The target is an acyl carrier protein from Mycobacteroides, and the sequence used may be one domain of it.

Target sequence: MNSGNGTVHGVHEIIRGLAPLRRDEIATTDRIIDDLGYDSVRAVELCVVLEMEFELRPITETEAIGMRTVGDVVGLVLERIASSSNDECLS

Starting binder: MSERSRERARERARALVDFVKEELKEYVKSPEGIEEARAEIEIFEKVLENMSEEEIERLEKIFKRALKKDGESLRQAMLYFIWFYAQ

Here is the predicted structure of the unmutated complex.
Amino acid sequence: MNSGNGTVHGVHEIIRGLAPLRRDEIATTDRIIDDLGYDSVRAVELCVVLEMEFELRPITETEAIGMRTVGDVVGLVLERIASSSNDECLS
Amino acid sequence: MSERSRERARERARALVDFVKEELKEYVKSPEGIEEARAEIEIFEKVLENMSEEEIERLEKIFKRALKKDGESLRQAMLYFIWFYAQ
């Protein structure tokens, strides 16, 4: 029930922490590049950190290009968790 | 940007490319995988030619972080960079 909220919070904290333009709060409509100041290198870092923190399968080129807003990134992570959920690790 | 600053950036870029080559040799074993990785590294090397020393240093740190997980993560980080630069 609450895992989705924890994931959203975690994704928000990662995005906020990596953003060159410092903010106390970010909104789902904030644009990664235009509002938060990401460049290509920071975008790579975001993908790497998300992959590690949420144990995601590799993000595809289409998905990476589609990460324009905070909401896009959150949606990607939530979708990946839902699709890989119970079979990720059986041990 | 001065010629000396440009030269330092090229040296760091070459070092980063060599780092990726060395580490992926440990991970990629099949002939098909080796050829795919070489093609990806060639594109990566060309993209780096246009980057500042500072940008290359940041990327190096990210790649080393990815490698702590495994070589596949390192290769994937290289691919993310190629894709985002093409934006």

Every structure here is a computed model, and every gain, loss or neutral effect is a computational estimate, not a measurement.

## Step 1: R58K

The first mutation is R to K at position 58 of the binder. It is predicted to be neutral, so the starting design remains the incumbent.

Position 58 sits on the binder's helix 3. In the starting design, R58 lies against the target's V41 and close to the target's R42, which carries the same positive charge. K58 stays near R42 but loses the contact with V41. The swap keeps the charge and gives up only a little contact, which probably explains why so little changes.

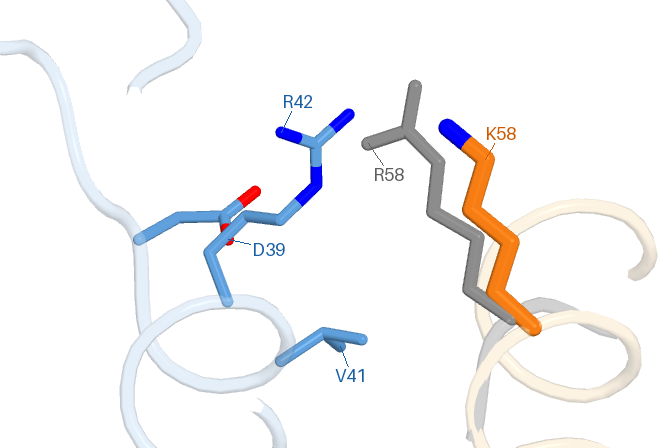
Close-up of R58K, with the old side chain in gray, the new one in orange and the target's D39, V41 and R42 in blue. Here and below, any dashes link polar atoms that lie close in one sampled model; the text goes by what most predictions agree on, which may be fewer bonds.

## Step 2: W83R

Next comes W to R at position 83, on the binder's helix 4. This one is predicted to be strongly deleterious, and the incumbent stays as it was.

W83 rests on the target's T60 and E61. R83 has only marginal contact with E61, even though the two carry opposite charges. Elsewhere, the binder's Q76 loses its hydrogen bond to the backbone of the target's I59, and Q87 loses the target's I65. The binder's I62, A66 and L79 each pick up a contact, but these do not make up the difference. A likely reason is that arginine fails to replace the broad aromatic surface of tryptophan here.

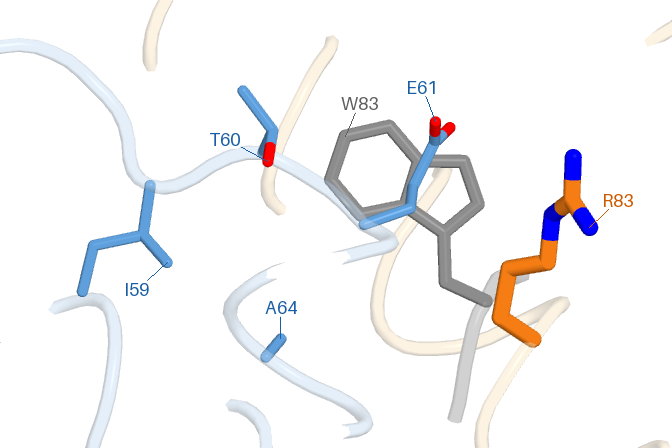
Close-up of W83R, with the target's I59, T60, E61 and A64.

## Step 3: W83N

The same position is now tested with W to N at position 83, again on the starting design. The mutation is predicted to be harmful, though less severely than arginine was, and it is not carried forward.

N83 does touch the target: it keeps E61 and adds I65, while T60 is lost. Once more, the binder's Q76 gives up its hydrogen bond to the backbone of the target's I59. Asparagine is small and polar, so it probably offers the greasy I65 a poor partner and covers less of the surface than tryptophan did.

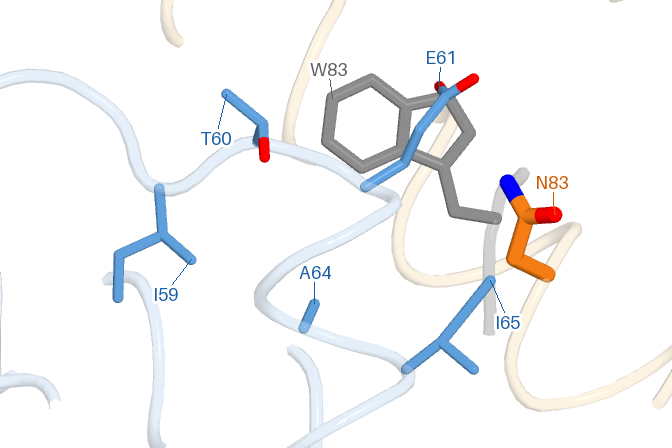
Close-up of W83N, with the target's I59, T60, E61, A64 and I65.

## Step 4: I62T with K69R

Two mutations arrive together, both on the binder's helix 3: I to T at position 62 and K to R at position 69. The pair is predicted to be beneficial, and the double mutant becomes the new incumbent.

I62 sits on the target's E45 and V48. T62 keeps both and adds V44. K69 only grazes the target's E51 and M52, whereas R69 forms hydrogen bonds to the backbone of E51 and L56. The binder's L59 and A66 also gain contacts, with the target's V44 and V48 respectively. Arginine can make several hydrogen bonds at once, which may help at position 69, but this step cannot say how much each mutation contributes.

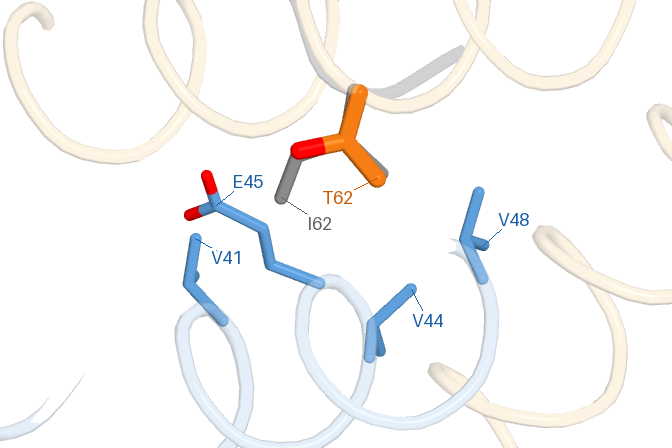
Close-up of I62T, one of this step's two mutations, with the target's V41, V44, E45 and V48.

## Step 5: F63G with F84Y

This step combines F to G at position 63, on helix 3, with F to Y at position 84, on helix 4. Together they are predicted to be strongly harmful, and the incumbent is kept.

F63 has only slight contact with the target's V44, and G63 has none. F84 is the more deeply engaged residue, lying against the target's S40, A43, V44, C47 and A64. Y84 holds on to S40, A43 and A64 but loses V44 and C47. The binder's L59, Q76 and W83 each lose a contact too. Tyrosine's added hydroxyl may fit poorly beside such greasy neighbors, but glycine could also be to blame, and the two are not separated.

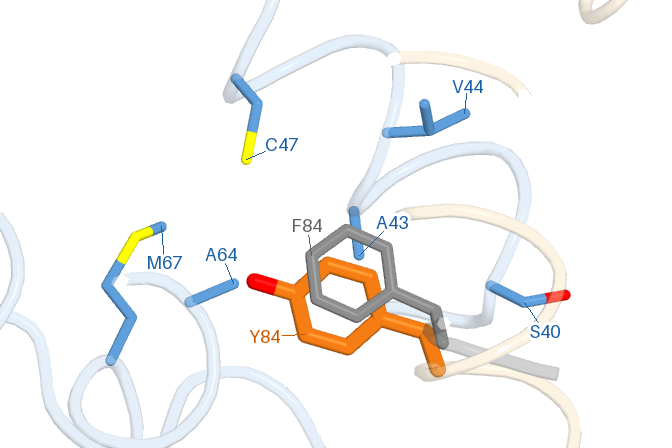
Close-up of F84Y, one of this step's two mutations, with the target's S40, A43, V44, C47, A64 and M67.

## Step 6: T62K

Position 62 returns, now with T to K. The change is predicted to be strongly deleterious, and the incumbent keeps its threonine.

T62 sits among the target's V44, E45 and V48. For K62 the model does not settle on a trustworthy placement, so there are no new contacts to read. Lysine's charge might have been expected to suit E45. The likely trouble is that the long, charged chain must also sit beside two valines, which offer it nothing.

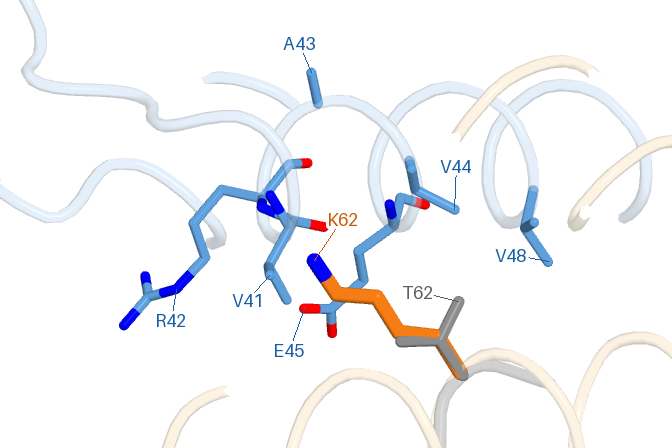
T62K laid onto the earlier design's pose, with the target's V41, V44, E45 and V48 among the residues drawn.

## Step 7: Y80V

A single mutation follows on helix 4: Y to V at position 80. It is predicted to be very helpful, by a wide margin, and the valine variant takes over as the incumbent.

On paper, Y80 looks well connected. It touches the target's V44, C47, E51 and I59, and it makes hydrogen bonds to E51 and to the backbone of I59. V80 touches only V44 and A64. Around it, the binder's Q76 gains T60, F81 gains V41 and W83 gains I65, while L59 loses V41 and V44 and Q76 loses its hydrogen bond to the backbone of I59. The contacts alone do not account for so large a gain. One inference is that a compact, greasy side chain suits V44 and A64 better than a bulky one with a polar tip.

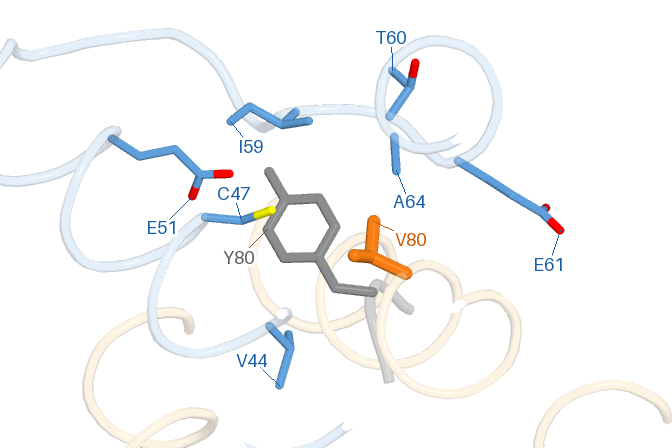
Close-up of Y80V, with the target's V44, E51, I59 and A64 among the residues drawn.

## Step 8: S73R

The mutation here is S to R at position 73, near the start of helix 4. It is predicted to be strongly harmful, and the incumbent is unchanged.

S73 only brushes the target's P58. R73 gains a good deal locally: it lies against E51 and P58 and forms a salt bridge with E51. In exchange, the binder's R69 loses its hydrogen bond to the backbone of E51, and Q76 loses T60. Two arginines now crowd the same stretch of the target, and their like charges may work against each other. Even so, the contacts do not fully explain the size of the drop.

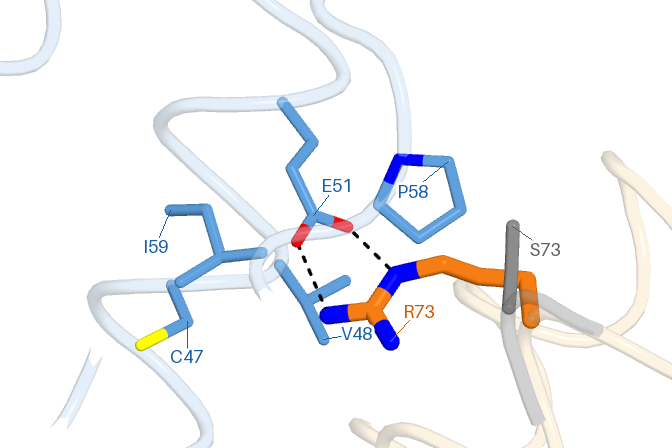
Close-up of S73R, with the target's C47, V48, E51, P58 and I59.

## Step 9: R69F

Position 69 is tested on its own with R to F. The swap is predicted to be deleterious, so arginine stays in the incumbent.

R69 makes hydrogen bonds to the backbone of the target's E51 and L56. F69 lies against E51 and M52 instead, with no hydrogen bonds. Phenylalanine has a natural partner in greasy M52, but its ring cannot replace arginine's hydrogen bonds or its positive charge near acidic E51, which is the probable cost.

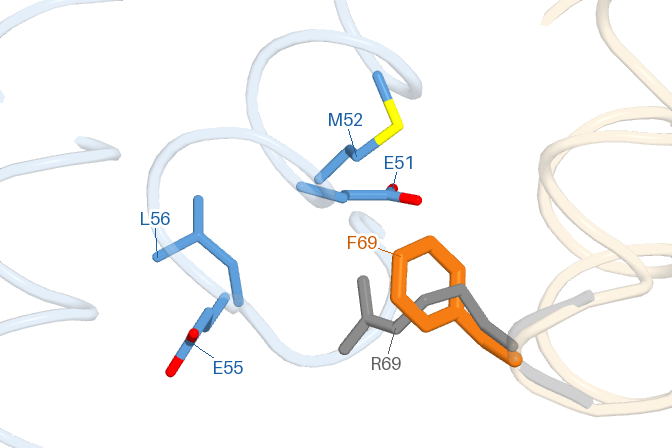
Close-up of R69F, with the target's E51, M52, E55 and L56.

## Step 10: F81V

Now F becomes V at position 81, on helix 4. The result is predicted to be harmful, and the incumbent keeps its phenylalanine.

F81 spans the target's S40, V41 and V44. V81 reaches only V44. Nearby, the binder's R69 gains contact with E51 and L79 gains E61, but F84 loses A64. Valine is greasy enough for this spot; its smaller size is the likelier problem, since it leaves S40 and V41 without a partner.

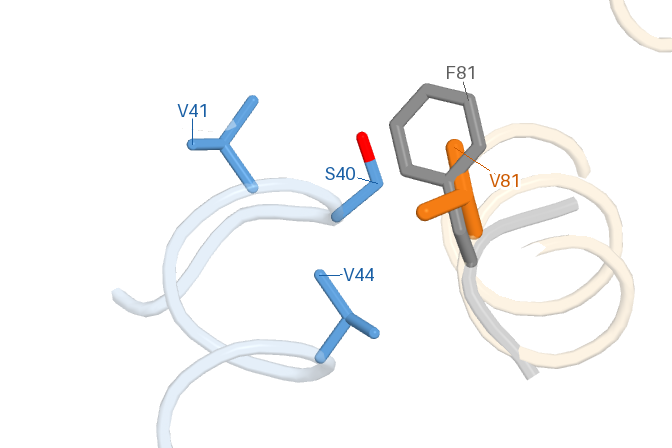
Close-up of F81V, with the target's S40, V41 and V44.

## Step 11: S2R, M51L, T62I and V80R

Four mutations are made at once: S to R at position 2, M to L at position 51, T to I at position 62 and V to R at position 80. The combination is predicted to be strongly deleterious, and none of it is carried forward.

Position 2 is far from the target before and after. M51, in a loop, touches the target's V41, and L51 does not. I62 keeps threonine's contacts with V44, E45 and V48 and adds V41. R80 trades V44 and A64 for C47 and I59, with a salt bridge to E51 and a hydrogen bond to the backbone of I59. The binder's F84 gains V44 and C47, while Q76 loses T60 and F81 loses V41. Placing a charge where valine met greasy residues may be costly, but with four changes no single one can be blamed.

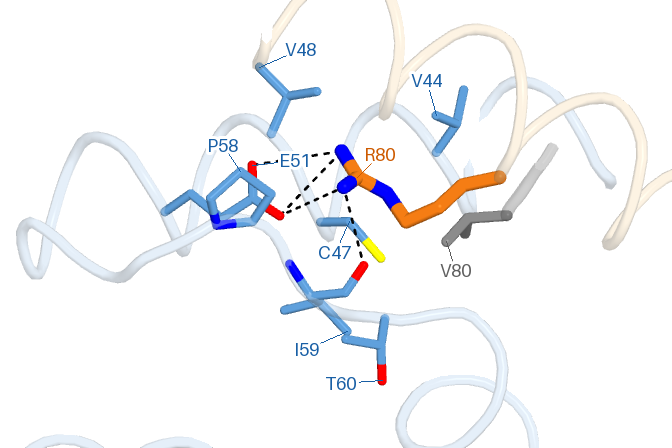
Close-up of V80R, one of this step's four mutations, with the target's V44, C47, E51, I59 and T60 among the residues drawn.

## Step 12: E55D

At position 55, the start of helix 3, E is replaced by D. This is predicted to be harmless but no improvement, and the incumbent stands.

E55 sits close to the target's D39, which is also negatively charged. D55 remains near D39 and gains contact with V41. Aspartate is a shorter version of glutamate with the same charge, so the unfavorable pairing persists, and a near-identical outcome is unsurprising.

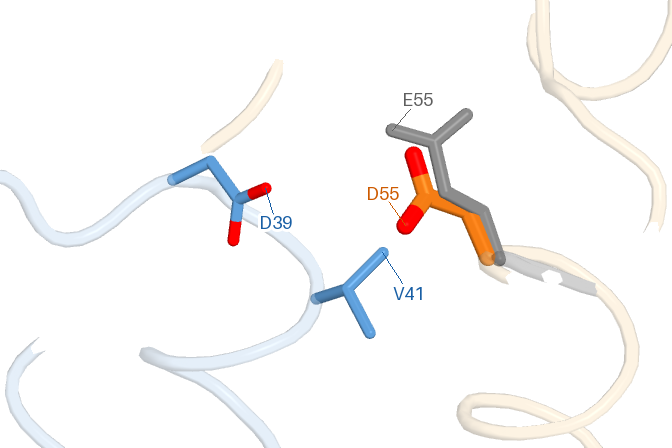
Close-up of E55D, with the target's D39 and V41.

## Step 13: R58K, A66G, R69K and Q76L

This step changes four interface positions: R to K at 58, A to G at 66, R to K at 69 and Q to L at 76. As a set they are predicted to be strongly harmful, and the incumbent is retained.

In the incumbent, R58 forms a salt bridge with the target's E45 and touches V41 and R42. A66 rests on V48, R69 makes hydrogen bonds to the backbone of E51 and L56, and Q76 touches P58 and T60 while bonding to the backbone of E61. For the variant, the model finds no reliable placement of any of the four new side chains. Leucine cannot make the side-chain hydrogen bond that glutamine does, which may contribute, but the share of each mutation is unknown.

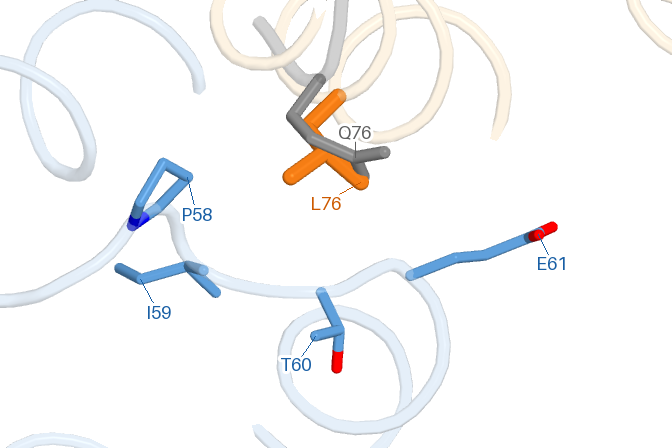
Close-up of Q76L, one of this step's four mutations, with the target's P58, I59, T60 and E61.

## Step 14: F81D with F84W

Two neighbors on helix 4 change together, F to D at position 81 and F to W at position 84. The pair is predicted to be strongly deleterious, leaving the incumbent in place.

D81 gains a hydrogen bond to the target's S40 and keeps V44, but it loses V41. W84 keeps S40, A43 and A64, extends to I32 and I33, and makes a hydrogen bond to the backbone of A64. The binder's L59 and F63 gain contacts, while R69 loses its bond to the backbone of E51 and W83 loses A64. The tally looks rich, yet the prediction is poor. A charged aspartate beside valines is a plausible culprit, though the larger tryptophan could be one too.

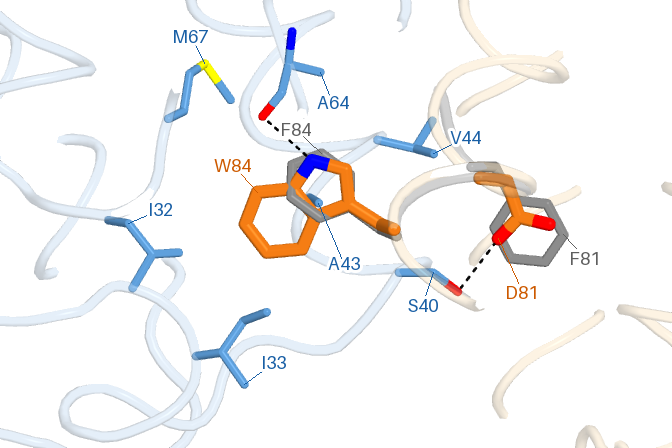
Close-up of F84W and F81D, with the target's I32, I33, S40, V44 and A64 among the residues drawn.

## Step 15: L79F with V80I

Another adjacent pair on helix 4 follows: L to F at position 79 and V to I at position 80. It is predicted to be harmful, and the incumbent goes on unchanged.

L79 barely reaches the target's E61, while F79 sits firmly against it. I80 keeps V44 but exchanges A64 for T60. The binder's Q76 regains a hydrogen bond to the backbone of I59 and loses T60. Both new side chains are larger and still greasy, so extra bulk is a reasonable suspect, but the step does not show which position suffers from it.

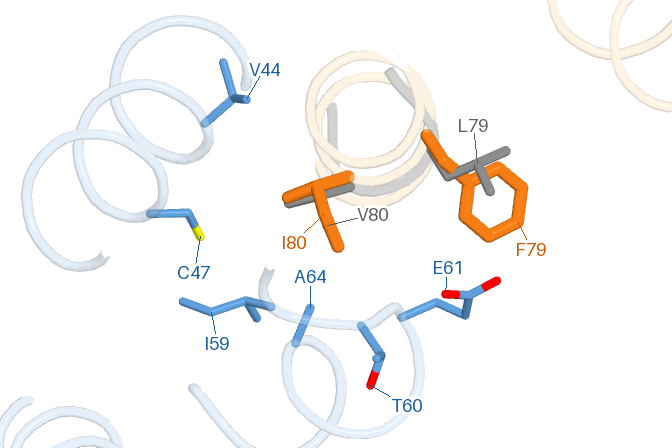
Close-up of V80I and L79F, with the target's V44, I59, T60, E61 and A64 among the residues drawn.

## Step 16: F81I

Position 81 is changed alone again, this time from F to I. The mutation is predicted to be strongly deleterious, and phenylalanine remains in the incumbent.

I81 keeps the target's S40 and V41 but loses V44. The binder's L79 gains E61, and W83 loses A64. Isoleucine is as greasy as this site could ask for, so the missing piece is probably the flat aromatic ring, which reaches all three target residues at once. Why isoleucine fares worse than valine did is not clear from the contacts.

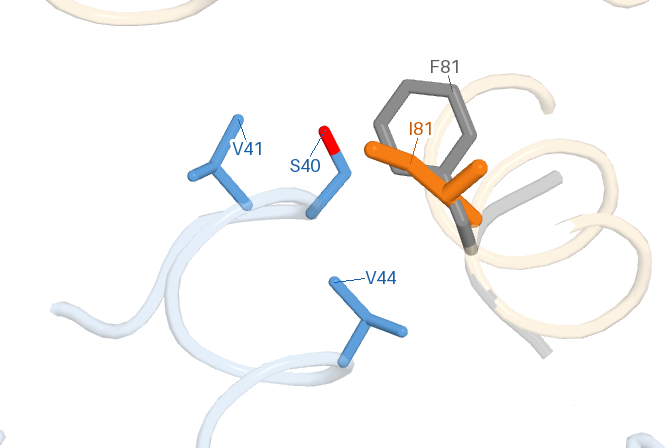
Close-up of F81I, with the target's S40, V41 and V44.

## Step 17: R58K with Q87I

R to K at position 58 returns, joined by Q to I at position 87, near the end of the chain. The pair is predicted to be deleterious, and neither mutation is kept.

In the incumbent, R58 touches the target's V41 and R42 and forms a salt bridge with E45. K58 is left only with the like charge of R42 nearby. Q87 merely grazes I33, and I87 touches nothing. The same lysine was neutral in the starting design, where R58 had no salt bridge to lose. That lost salt bridge may explain the difference, although Q87I could also play a part.

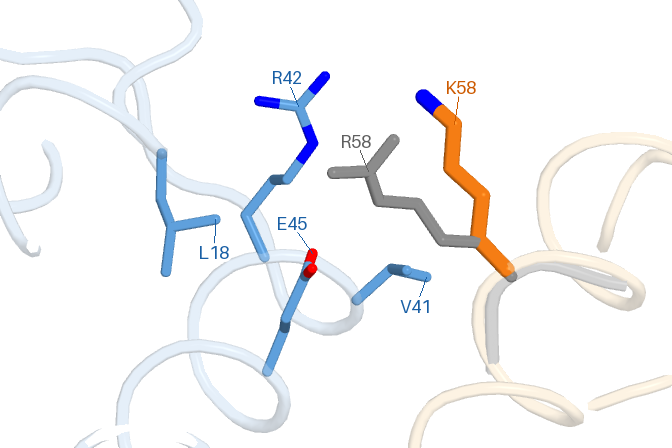
Close-up of R58K, one of this step's two mutations, with the target's L18, V41, R42 and E45.

## Step 18: F81T with F84L

Both helix 4 phenylalanines change here, F to T at position 81 and F to L at position 84. Together they are predicted to be strongly harmful, and the incumbent holds.

T81 has only faint contact with the target's V44, having lost S40 and V41. L84 keeps A43 and A64, gains I65, and its own backbone forms a hydrogen bond to S40. The binder's L59 and Q87 gain contacts, while Q76, V80 and W83 each lose one. Threonine is small and partly polar, so position 81 probably carries much of the loss, but this step alone cannot prove it.

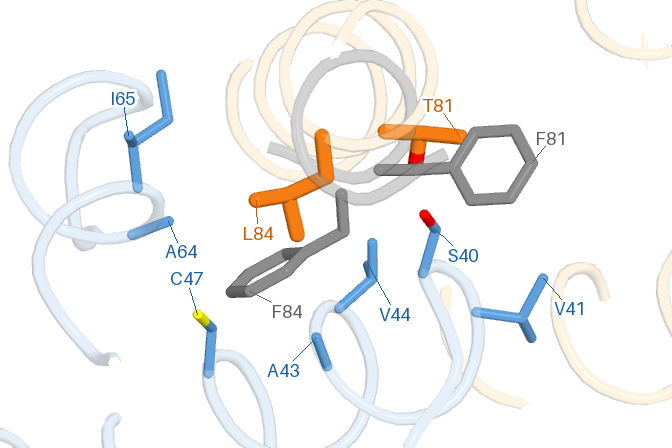
Close-up of F84L and F81T, with the target's S40, V41, V44, A64 and I65 among the residues drawn.

## Step 19: M1P, R58H, W83A and F84L

Four mutations come together: M to P at position 1, R to H at position 58, W to A at position 83 and F to L at position 84. The set is predicted to be beneficial, and this variant replaces the incumbent.

Position 1 does not touch the target in either version. H58 keeps contact with the target's V41 and R42, and meets E45 through a hydrogen bond in place of the salt bridge. A83 keeps E61 but gives up A64 and I65. L84 retains S40, A43 and A64 and adds I65. The binder's Q76 gains a hydrogen bond to E61 and loses T60, L79 gains E61, and Q87 gains I65. Leucine's flexible, greasy chain may suit I65, but the gain belongs to the set, not to any one member.

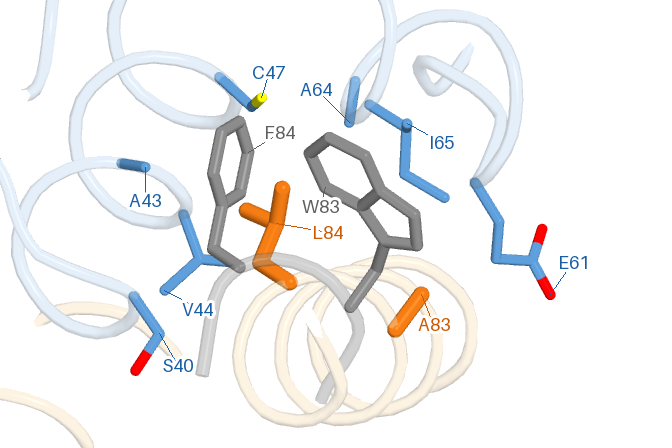
Close-up of F84L and W83A, with the target's S40, A43, E61, A64 and I65 among the residues drawn.

## The final design

The variant from step 19 is the best of the run, predicted to be far better than the starting design, with a confidently modelled interface. Whether it binds in reality is unknown.

Final binder: PSERSRERARERARALVDFVKEELKEYVKSPEGIEEARAEIEIFEKVLENMSEEEIEHLEKTFKRALKRDGESLRQAMLVFIALYAQ

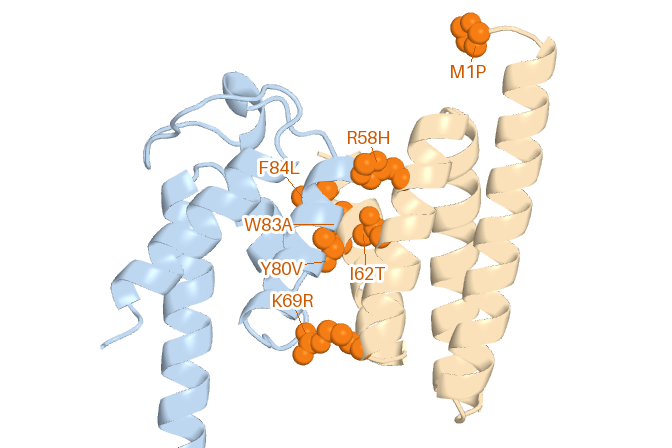
The whole final complex, with the target in pale blue, the binder in pale orange and the side chains that differ from the start as orange spheres.

## What this target wants from a binder

The predictions favor a greasy center on helix 4. Position 81 gives the clearest lesson: keep phenylalanine against the target's S40, V41 and V44. Valine and isoleucine each lose on their own, and aspartate and threonine appear only in losing pairs. At position 80, compact valine beats tyrosine by itself, while isoleucine and arginine appear only in losing combinations. Position 84 wants a greasy side chain near A43 and A64. Leucine is part of the final design, but it also featured in a losing pair, so its own effect is unsettled.

Helix 3 supplies the more polar contacts. Position 62 favors a small side chain beside V44, E45 and V48, and lysine is clearly disfavored there. At position 69, arginine is preferred over phenylalanine, probably for its hydrogen bonds to the target's backbone. Position 58 does well with a partner for E45, either arginine or histidine, though histidine was never tested alone.

Position 83 needs care. Arginine and asparagine both hurt in place of the original tryptophan, yet alanine is accepted in the final set, so a large side chain is not strictly required. Above all, avoid judging a mutation by its new contacts alone: S73R gained a salt bridge and was still predicted to be much worse, while Y80V gave up hydrogen bonds and brought a large predicted gain.